# A nanobody against a hemerythrin-related protein

The starting design is a nanobody that sits against a largely helical surface of a hemerythrin-related protein from Desulfobulbales. All structures and binding outcomes here are computed predictions, and none comes from an assay.

Target sequence: MAVIKWQDTYNTGVEHFDGEHQQIVELIDLMFFTLRDRSGKDVTEEACKEIISYTEQHFIREEQAMRAVAYPYLEEHIAEHSRLKAEMLKLQRGISNNFPKGAAKFYRFIHKWFIIHIQEMDKKYAPYCKEIPEQKCSAALLLAPQGDAKRAVSLC

Starting nanobody: QVQLQESGGGLVQAGGSLRLSCAASGSIDKILMMDWDRQAPGKQRELVATIFPFGLKAYADSVKGRFTISRDNAKNTVYLQMNSLKPEDTAVYYCNALVRLEQGDYKRYWGQGTQVTVSS

Predicted starting complex, target first:
Amino acid sequence: MAVIKWQDTYNTGVEHFDGEHQQIVELIDLMFFTLRDRSGKDVTEEACKEIISYTEQHFIREEQAMRAVAYPYLEEHIAEHSRLKAEMLKLQRGISNNFPKGAAKFYRFIHKWFIIHIQEMDKKYAPYCKEIPEQKCSAALLLAPQGDAKRAVSLC
Amino acid sequence: QVQLQESGGGLVQAGGSLRLSCAASGSIDKILMMDWDRQAPGKQRELVATIFPFGLKAYADSVKGRFTISRDNAKNTVYLQMNSLKPEDTAVYYCNALVRLEQGDYKRYWGQGTQVTVSS
């Protein structure tokens, strides 16, 4: 299976999230090299943890932005994020429990899923974010419910 | 081209410490991963320690608790602090890095190695 490597056709046009998507693709590609060159359990577990941790934070920020712009299909998008997170955690447990080819299964799952998710779902929210001035987008992220407003990152 | 420059090897008594350094230079867009490997005479090269982009670390079982990898991103430099050294740690230590080049390709680069000798 080849590395993904970022392509311009993956850009949604929301610059902040395009940057975060690029970072996730880079971590997925790093895991490819880890599996190829460094097949030890500890190394593959840590590569997996970096993907999960960054992706979970990315999903939180995306969902906050989609809520702030009143994206009408937010619930469907949250459900897809929840499904991915549950599958990543299940596959991570397989790695920790020494299931055969656990790290390769994790990699194949996220490799297959992530670009499809950008193309089929993330691009759909992008027009809603582009129609709101950047100052309002940043302020909406700072005011998002469920979190400390002072901990919101300057996004957009 | 990318070059890796190792330093800090030498002769040390068992129980002693050394700190290895490895600086990366050249046409680098990003360093994704930096590792230390070692090779004793007549043995295969083995991974010693690795550091991931957000700071998670992995170690060979034989060095856990004794060795610490760290990174200074501003200097493109990785370090290996080696404490409680044993004669079995005697090897040539190689720095290596997985690098994204400025043209977007990925490549792994290796240093020339630095000798570590631990006497009993």
């Amino acid at each position: 299976m080849a590395v993904i490597k970022w392509q311009d056709t993956y850009n949604t046009g929301v610059e902040h999230f395009d940057g975060e998507h690029q970072q996730i693709v880079e971590l997925i590609d790093l895991m490819f090299f880890t599996l190829r060159d460094r097949s030890g359990k500890d190394v593959t577990e840590e590569a997996c943890k970096e993907i999960i941790s960054y992706t979970e934070q990315h999903f939180i920020r995306e969902e906050q932005a989609m809520r702030a712009v009143a994206y009408p299909y937010l619930e469907e998008h949250i459900a897809e994020h929840s499904r991915l997170k549950a599958e990543m955690l299940k596959l991570q447990r397989g790695i920790s429990n020494n299931f055969p080819k656990g790290a390769a299964k994790f990699y194949r799952f996220i490799h297959k899923w992530f670009i499809i998710h950008i193309q089929e779902m993330d691009k759909k929210y992008a027009p809603y974010c582009k129609e709101i001035p950047e100052q309002k987008c940043s302020a909406a992220l700072l005011l998002a419910p469920q979190g400390d407003a002072k901990r919101a990152v300057s996004l957009c | 081209q990318v070059q890796l420059q190792e330093s800090g090897g030498g002769l040390v008594q068992a129980g002693g410490s050394l700190r290895l350094s490895c600086a990366a230079s050249g046409s680098i867009d990003k360093i994704l991963m930096m590792d230390w490997d070692r090779q004793a005479p007549g043995k295969q090269r083995e991974l010693v320690a690795t550091i991931f982009p957000f700071g998670l670390k992995a170690y060979a079982d034989s060095v856990k608790g004794r060795f610490t990898i760290s990174r200074d991103n501003a200097k493109n430099t990785v370090y290996l602090q080696m404490n409680s050294l044993k004669p079995e740690d005697t090897a040539v230590y190689y720095c290596n890095a997985l690098v994204r080049l400025e043209q977007g390709d990925y490549k792994r680069y290796w240093g020339q190695g630095t000798q570590v000798t631990v006497s009993s």

Numbering runs sequentially along each chain, without an antibody scheme. The binder's CDR2 lies across target L27, L30, V43 and E50, while CDR1 reaches target E26 and L30. CDR3 covers target F33 and forms salt bridges with target K5, E26 and D37. Binder D35, D37, L47 and N96 gather around target R38.

Mutant 1. L98D puts an acid in place of a CDR3 leucine that rests against target F33. Predicted affinity is much lower than for the starting design, and no reliable pose emerges. A carboxylate is probably a poor partner for that aromatic ring.

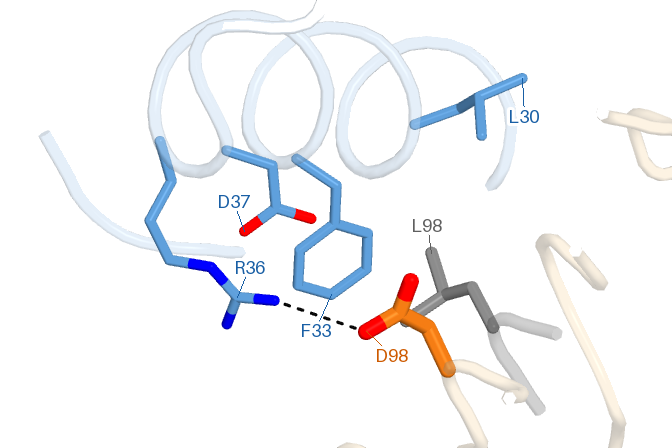
L98D near target L30, F33, R36 and D37, with the old side chain gray, the new one orange and target residues blue. In every panel, a dashed line is a polar contact in that particular model; the discussion ignores those that don't recur across predictions.

Mutant 2. A58I enlarges a CDR2 alanine lying against target D42 and V43. This mutant is predicted to bind far more weakly. The isoleucine contacts target V43 and E46, but binder T50 leaves V43, and binder D35 and D37 lose their salt bridges to target R38. The branched side chain may need more room than the site offers.

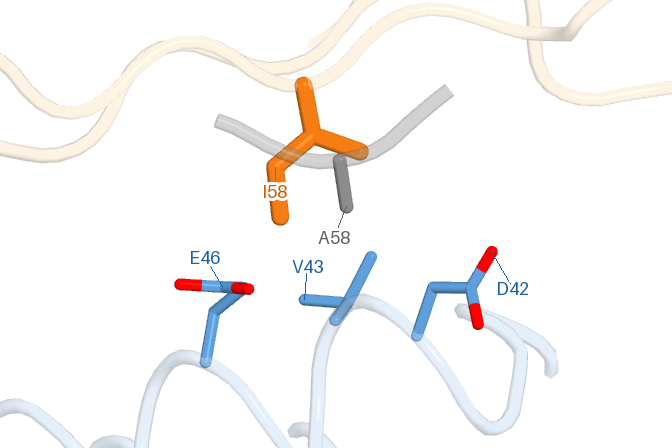
A58I with target D42, V43 and E46.

Mutant 3. F52L replaces the CDR2 ring that spans target L30, V43, E46, A47 and E50. The result is a much lower predicted affinity. Leucine keeps only target L30 and V43, and binder F54 loses its backbone hydrogen bond to target E50. With these neighbours in the loop, the smaller residue seems to leave CDR2 less well seated.

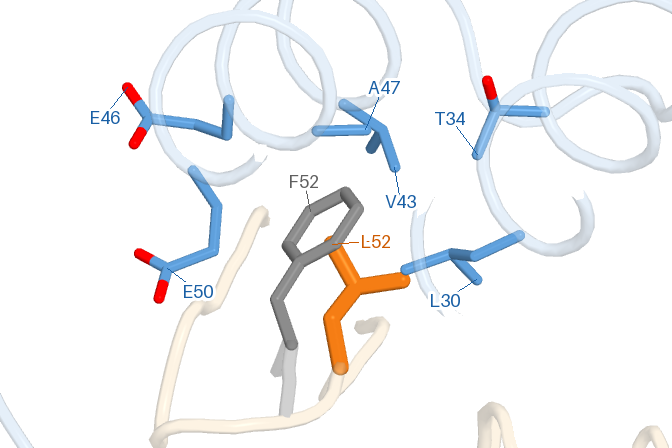
F52L with target L30, V43, E46, A47 and E50.

Mutant 4. N96L removes a CDR3 amide that hydrogen-bonds to target R38. Binding is predicted to be far weaker. The leucine finds no stable partner, the salt bridges from binder D35 and D37 to target R38 break, and binder F52 leaves target A47. A nonpolar group probably disturbs the polar cluster around the arginine.

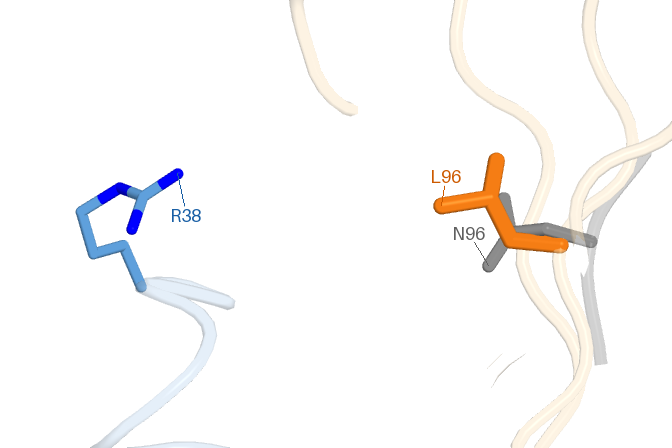
N96L with target R38.

Mutant 5. D35F/T50W brings in aromatics where binder D35 pairs with target R38 and binder T50 touches target V43. Predicted affinity falls sharply. The pose shifts, with W50 packing against and hydrogen-bonding to target S39 and F35 only grazing target D37. Binder L32 gains target F33, but binder K30 loses target E26 and binder D37 loses target R38. Added bulk may displace the nanobody, though neither substitution can be singled out.

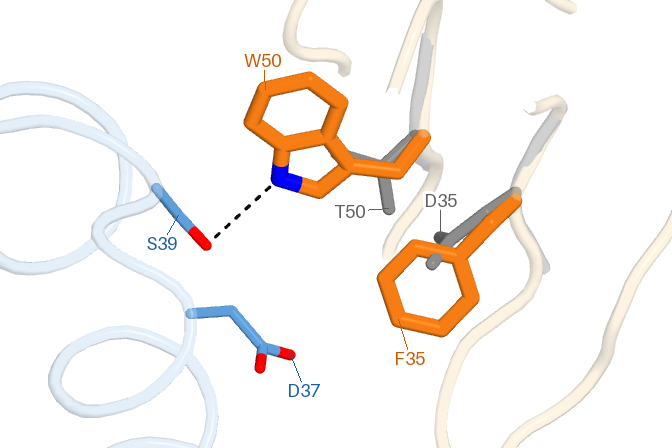
D35F/T50W with target D37 and S39, the old binder laid onto the new pose.

Mutant 6. F54K changes a CDR2 ring that contacts target Q23, L27, E50 and Y54. It is predicted to bind more weakly. Lysine keeps target E50 and Y54, including the backbone bond to E50, but gives up Q23 and L27. Binder K30 and L32 lose target E26 and L30 respectively, while binder R100 gains a salt bridge to target D29. Nonpolar cover for target L27 may matter more here than a positive charge.

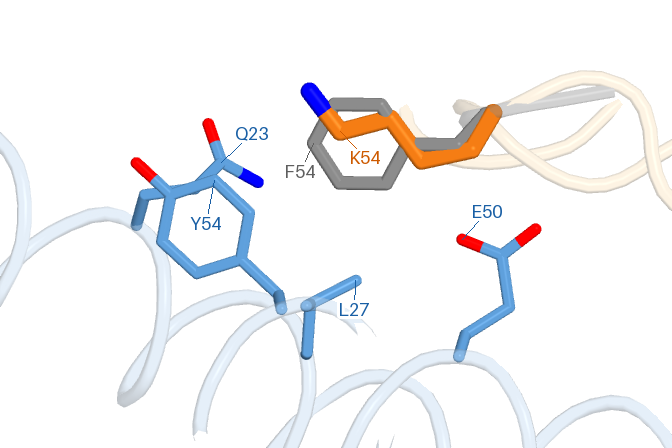
F54K with target Q23, L27, E50 and Y54.

Mutant 7. R100L/Y106F strips polar groups from CDR3, where R100 pairs with target E26 and Y106 lies against target K5, D29 and F33, hydrogen-bonding to D29. Predicted affinity is lower. L100 only brushes target E26, and F106 still contacts target D29 and F33 but cannot make the hydrogen bond. The salt bridges from binder K30 to target E26 and binder R108 to target D37 also go. These acids probably need polar partners, although the share of each substitution is unknown.

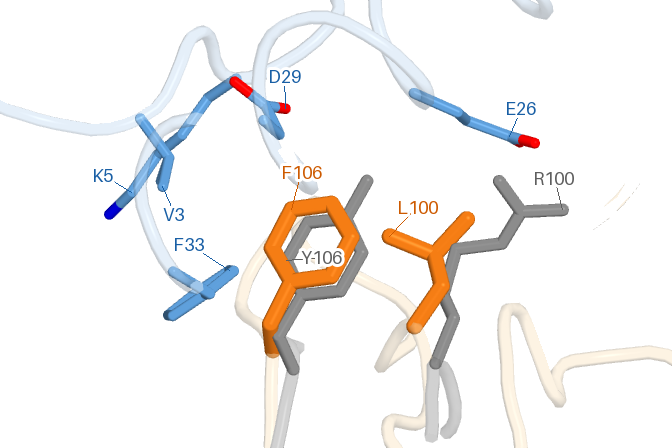
R100L/Y106F with target V3, K5, E26, D29 and F33.

Mutant 8. R108Y replaces a CDR3 arginine that pairs with target D37 but also sits near the like charge of target R38. The mutant is predicted to bind much more weakly, and its placement becomes uncertain. The salt bridge seems to be worth more than any relief from repulsion.

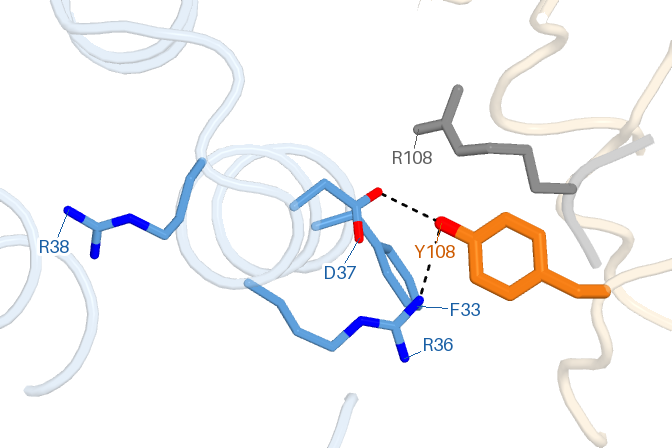
R108Y with target F33, R36, D37 and R38.

Mutant 9. Y59D alters a CDR2 tyrosine that only skims target D42. Predicted affinity is essentially unchanged, and the starting design remains the running best. Aspartate is just as remote, which probably explains the indifference.

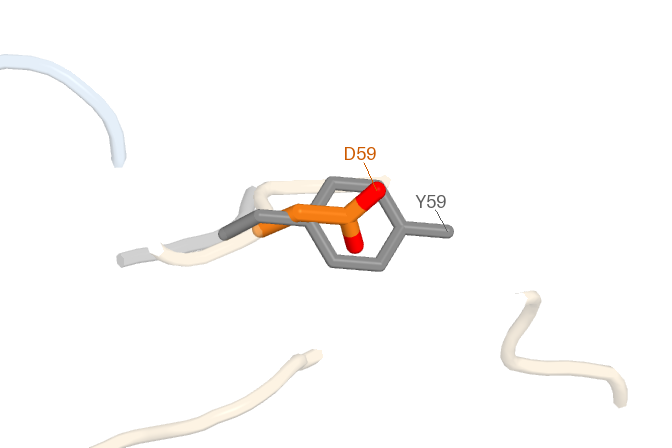
Y59D, with no target residue close enough to be drawn.

Mutant 10. P53L/L56S changes CDR2 where P53 rests on target L27 and L30, and L56 contacts target E46, K49 and E50. Predicted affinity is higher, and the pair is carried forward as the running best. S56 keeps the backbone bond to target E50 and adds a side-chain hydrogen bond to it. L53 makes only glancing contact with target Q23, L27 and E50, and binder T50 leaves target V43. The new bond may help, as may freeing the loop from proline, but the effects cannot be separated.

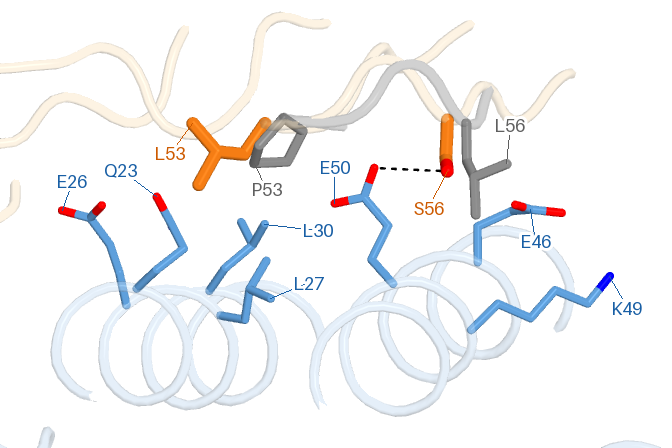
P53L/L56S with target Q23, E26, L27, L30, E46, K49 and E50.

Mutant 11. R108Y is now made on the new running best, where the arginine still pairs with target D37. Predicted affinity is again far lower, with no trustworthy pose. The altered CDR2 apparently cannot compensate for losing this charge.

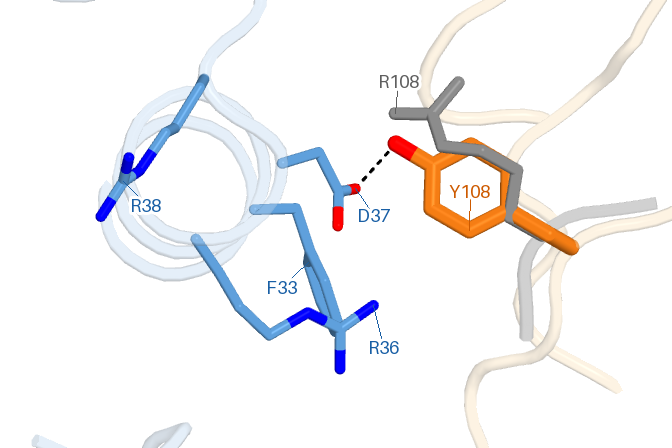
R108Y on the P53L/L56S design, with target F33, R36, D37 and R38.

Mutant 12. D35Y replaces the CDR1 acid paired with target R38. Much weaker binding is predicted. Tyrosine scarcely reaches target S39, and binder D37, L47 and N96 all lose target R38. As may have happened with D35F/T50W, a ring here probably crowds the arginine out.

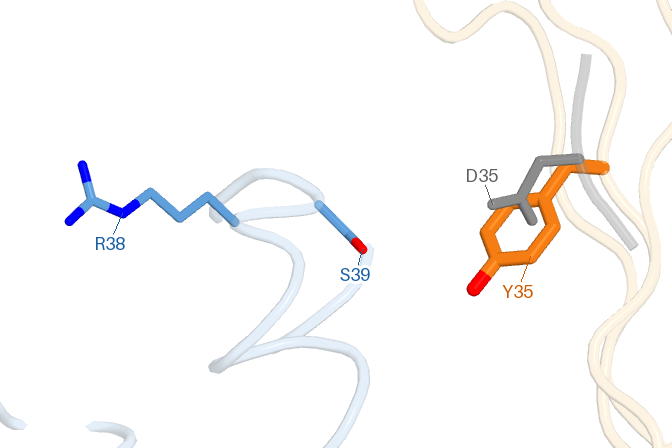
D35Y with target R38 and S39.

Mutant 13. F52L is made on the P53L/L56S design, in which the ring still spans target L30, V43, E46, A47 and E50. This time the nanobody is predicted to bind more tightly, and it becomes the running best. Leucine keeps all those partners except V43, which binder T50 regains, and binder L53 settles onto target E26 and L27. Binder L32 leaves target E26, and binder D35 and D37 lose their salt bridges to target R38, so those bridges are not indispensable. The contrast with mutant 3 suggests that the remodelled loop can close in around a smaller residue.

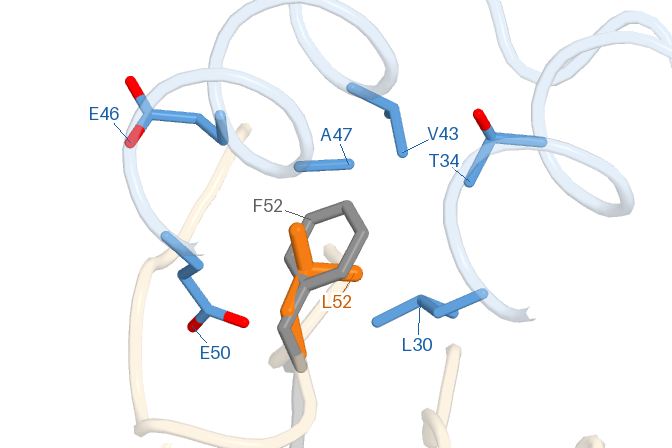
F52L on the P53L/L56S design, with target L30, V43, E46, A47 and E50.

Mutant 14. T50E puts an acid at the CDR2 position touching target V43. Predicted affinity drops steeply. The glutamate pairs with target R38, binder D35 and D37 recover their bridges to it, and binder K30 hydrogen-bonds to target Q23. Against this, position 50 leaves target V43 and binder L53 leaves target E26. The contacts do not readily explain so large a loss, though crowding acids together could be costly.

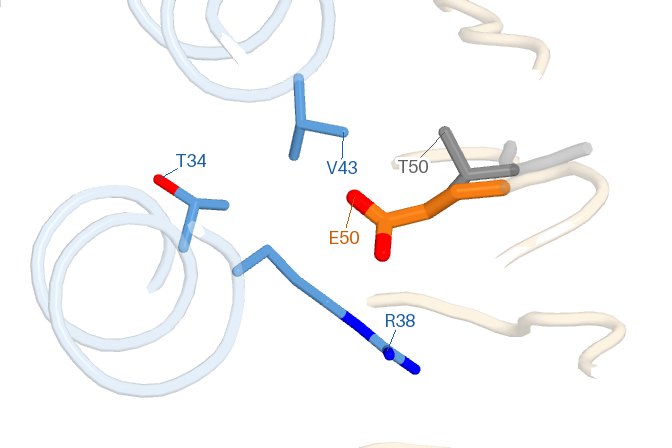
T50E with target T34, R38 and V43.

Mutant 15. F54L trims the CDR2 ring lying against target Q23, L27, E50 and Y54. Predicted affinity is higher, making this the running best. Leucine gives up only target Q23 and retains the backbone bond to target E50. Unlike lysine, it still covers target L27. It may simply fit better than the ring, since no new contact accounts for the gain.

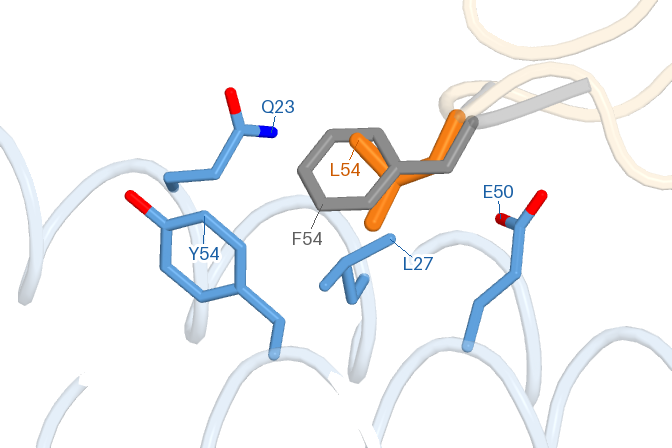
F54L with target Q23, L27, E50 and Y54.

The best design overall carries F52L/P53L/F54L/L56S. It has a confidently modelled interface and is predicted to bind far more tightly than the start.

Final nanobody: QVQLQESGGGLVQAGGSLRLSCAASGSIDKILMMDWDRQAPGKQRELVATILLLGSKAYADSVKGRFTISRDNAKNTVYLQMNSLKPEDTAVYYCNALVRLEQGDYKRYWGQGTQVTVSS

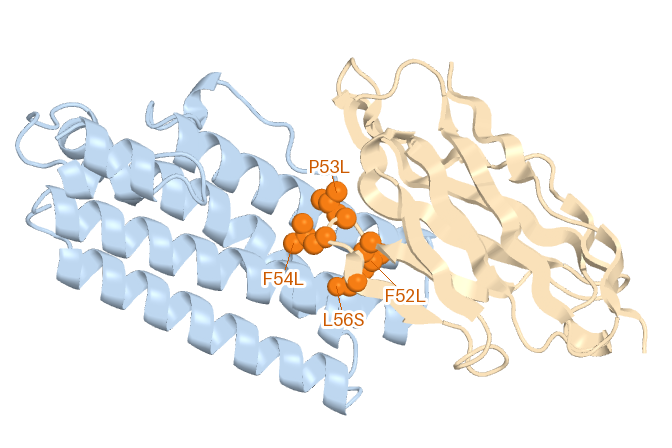
The final complex, with the target pale blue, the binder pale orange and the side chains that differ from the start as orange spheres.

For this target, the predictions favor a nonpolar CDR2 with polar anchors. Leucines at binder 52 to 54 cover target L27, L30, A47 and Y54, although leucine at 52 helps only once P53L/L56S is present. The backbone of binder 54 to 56 and the S56 hydroxyl hold target E50. In CDR3, the predictions favor nonpolar L98 against target F33 and positive R108 opposite target D37. Binder K30, R100 and Y106 supply polar partners for target E26 and D29, though none is tested alone.

They also favor keeping binder T50 and A58 small beside target V43, and binder D35 and N96 compact and polar. The changes to avoid are charge at binder 50, 54 or 98, rings at 35 or 108, and trading nonpolar packing for extra salt bridges to target R38.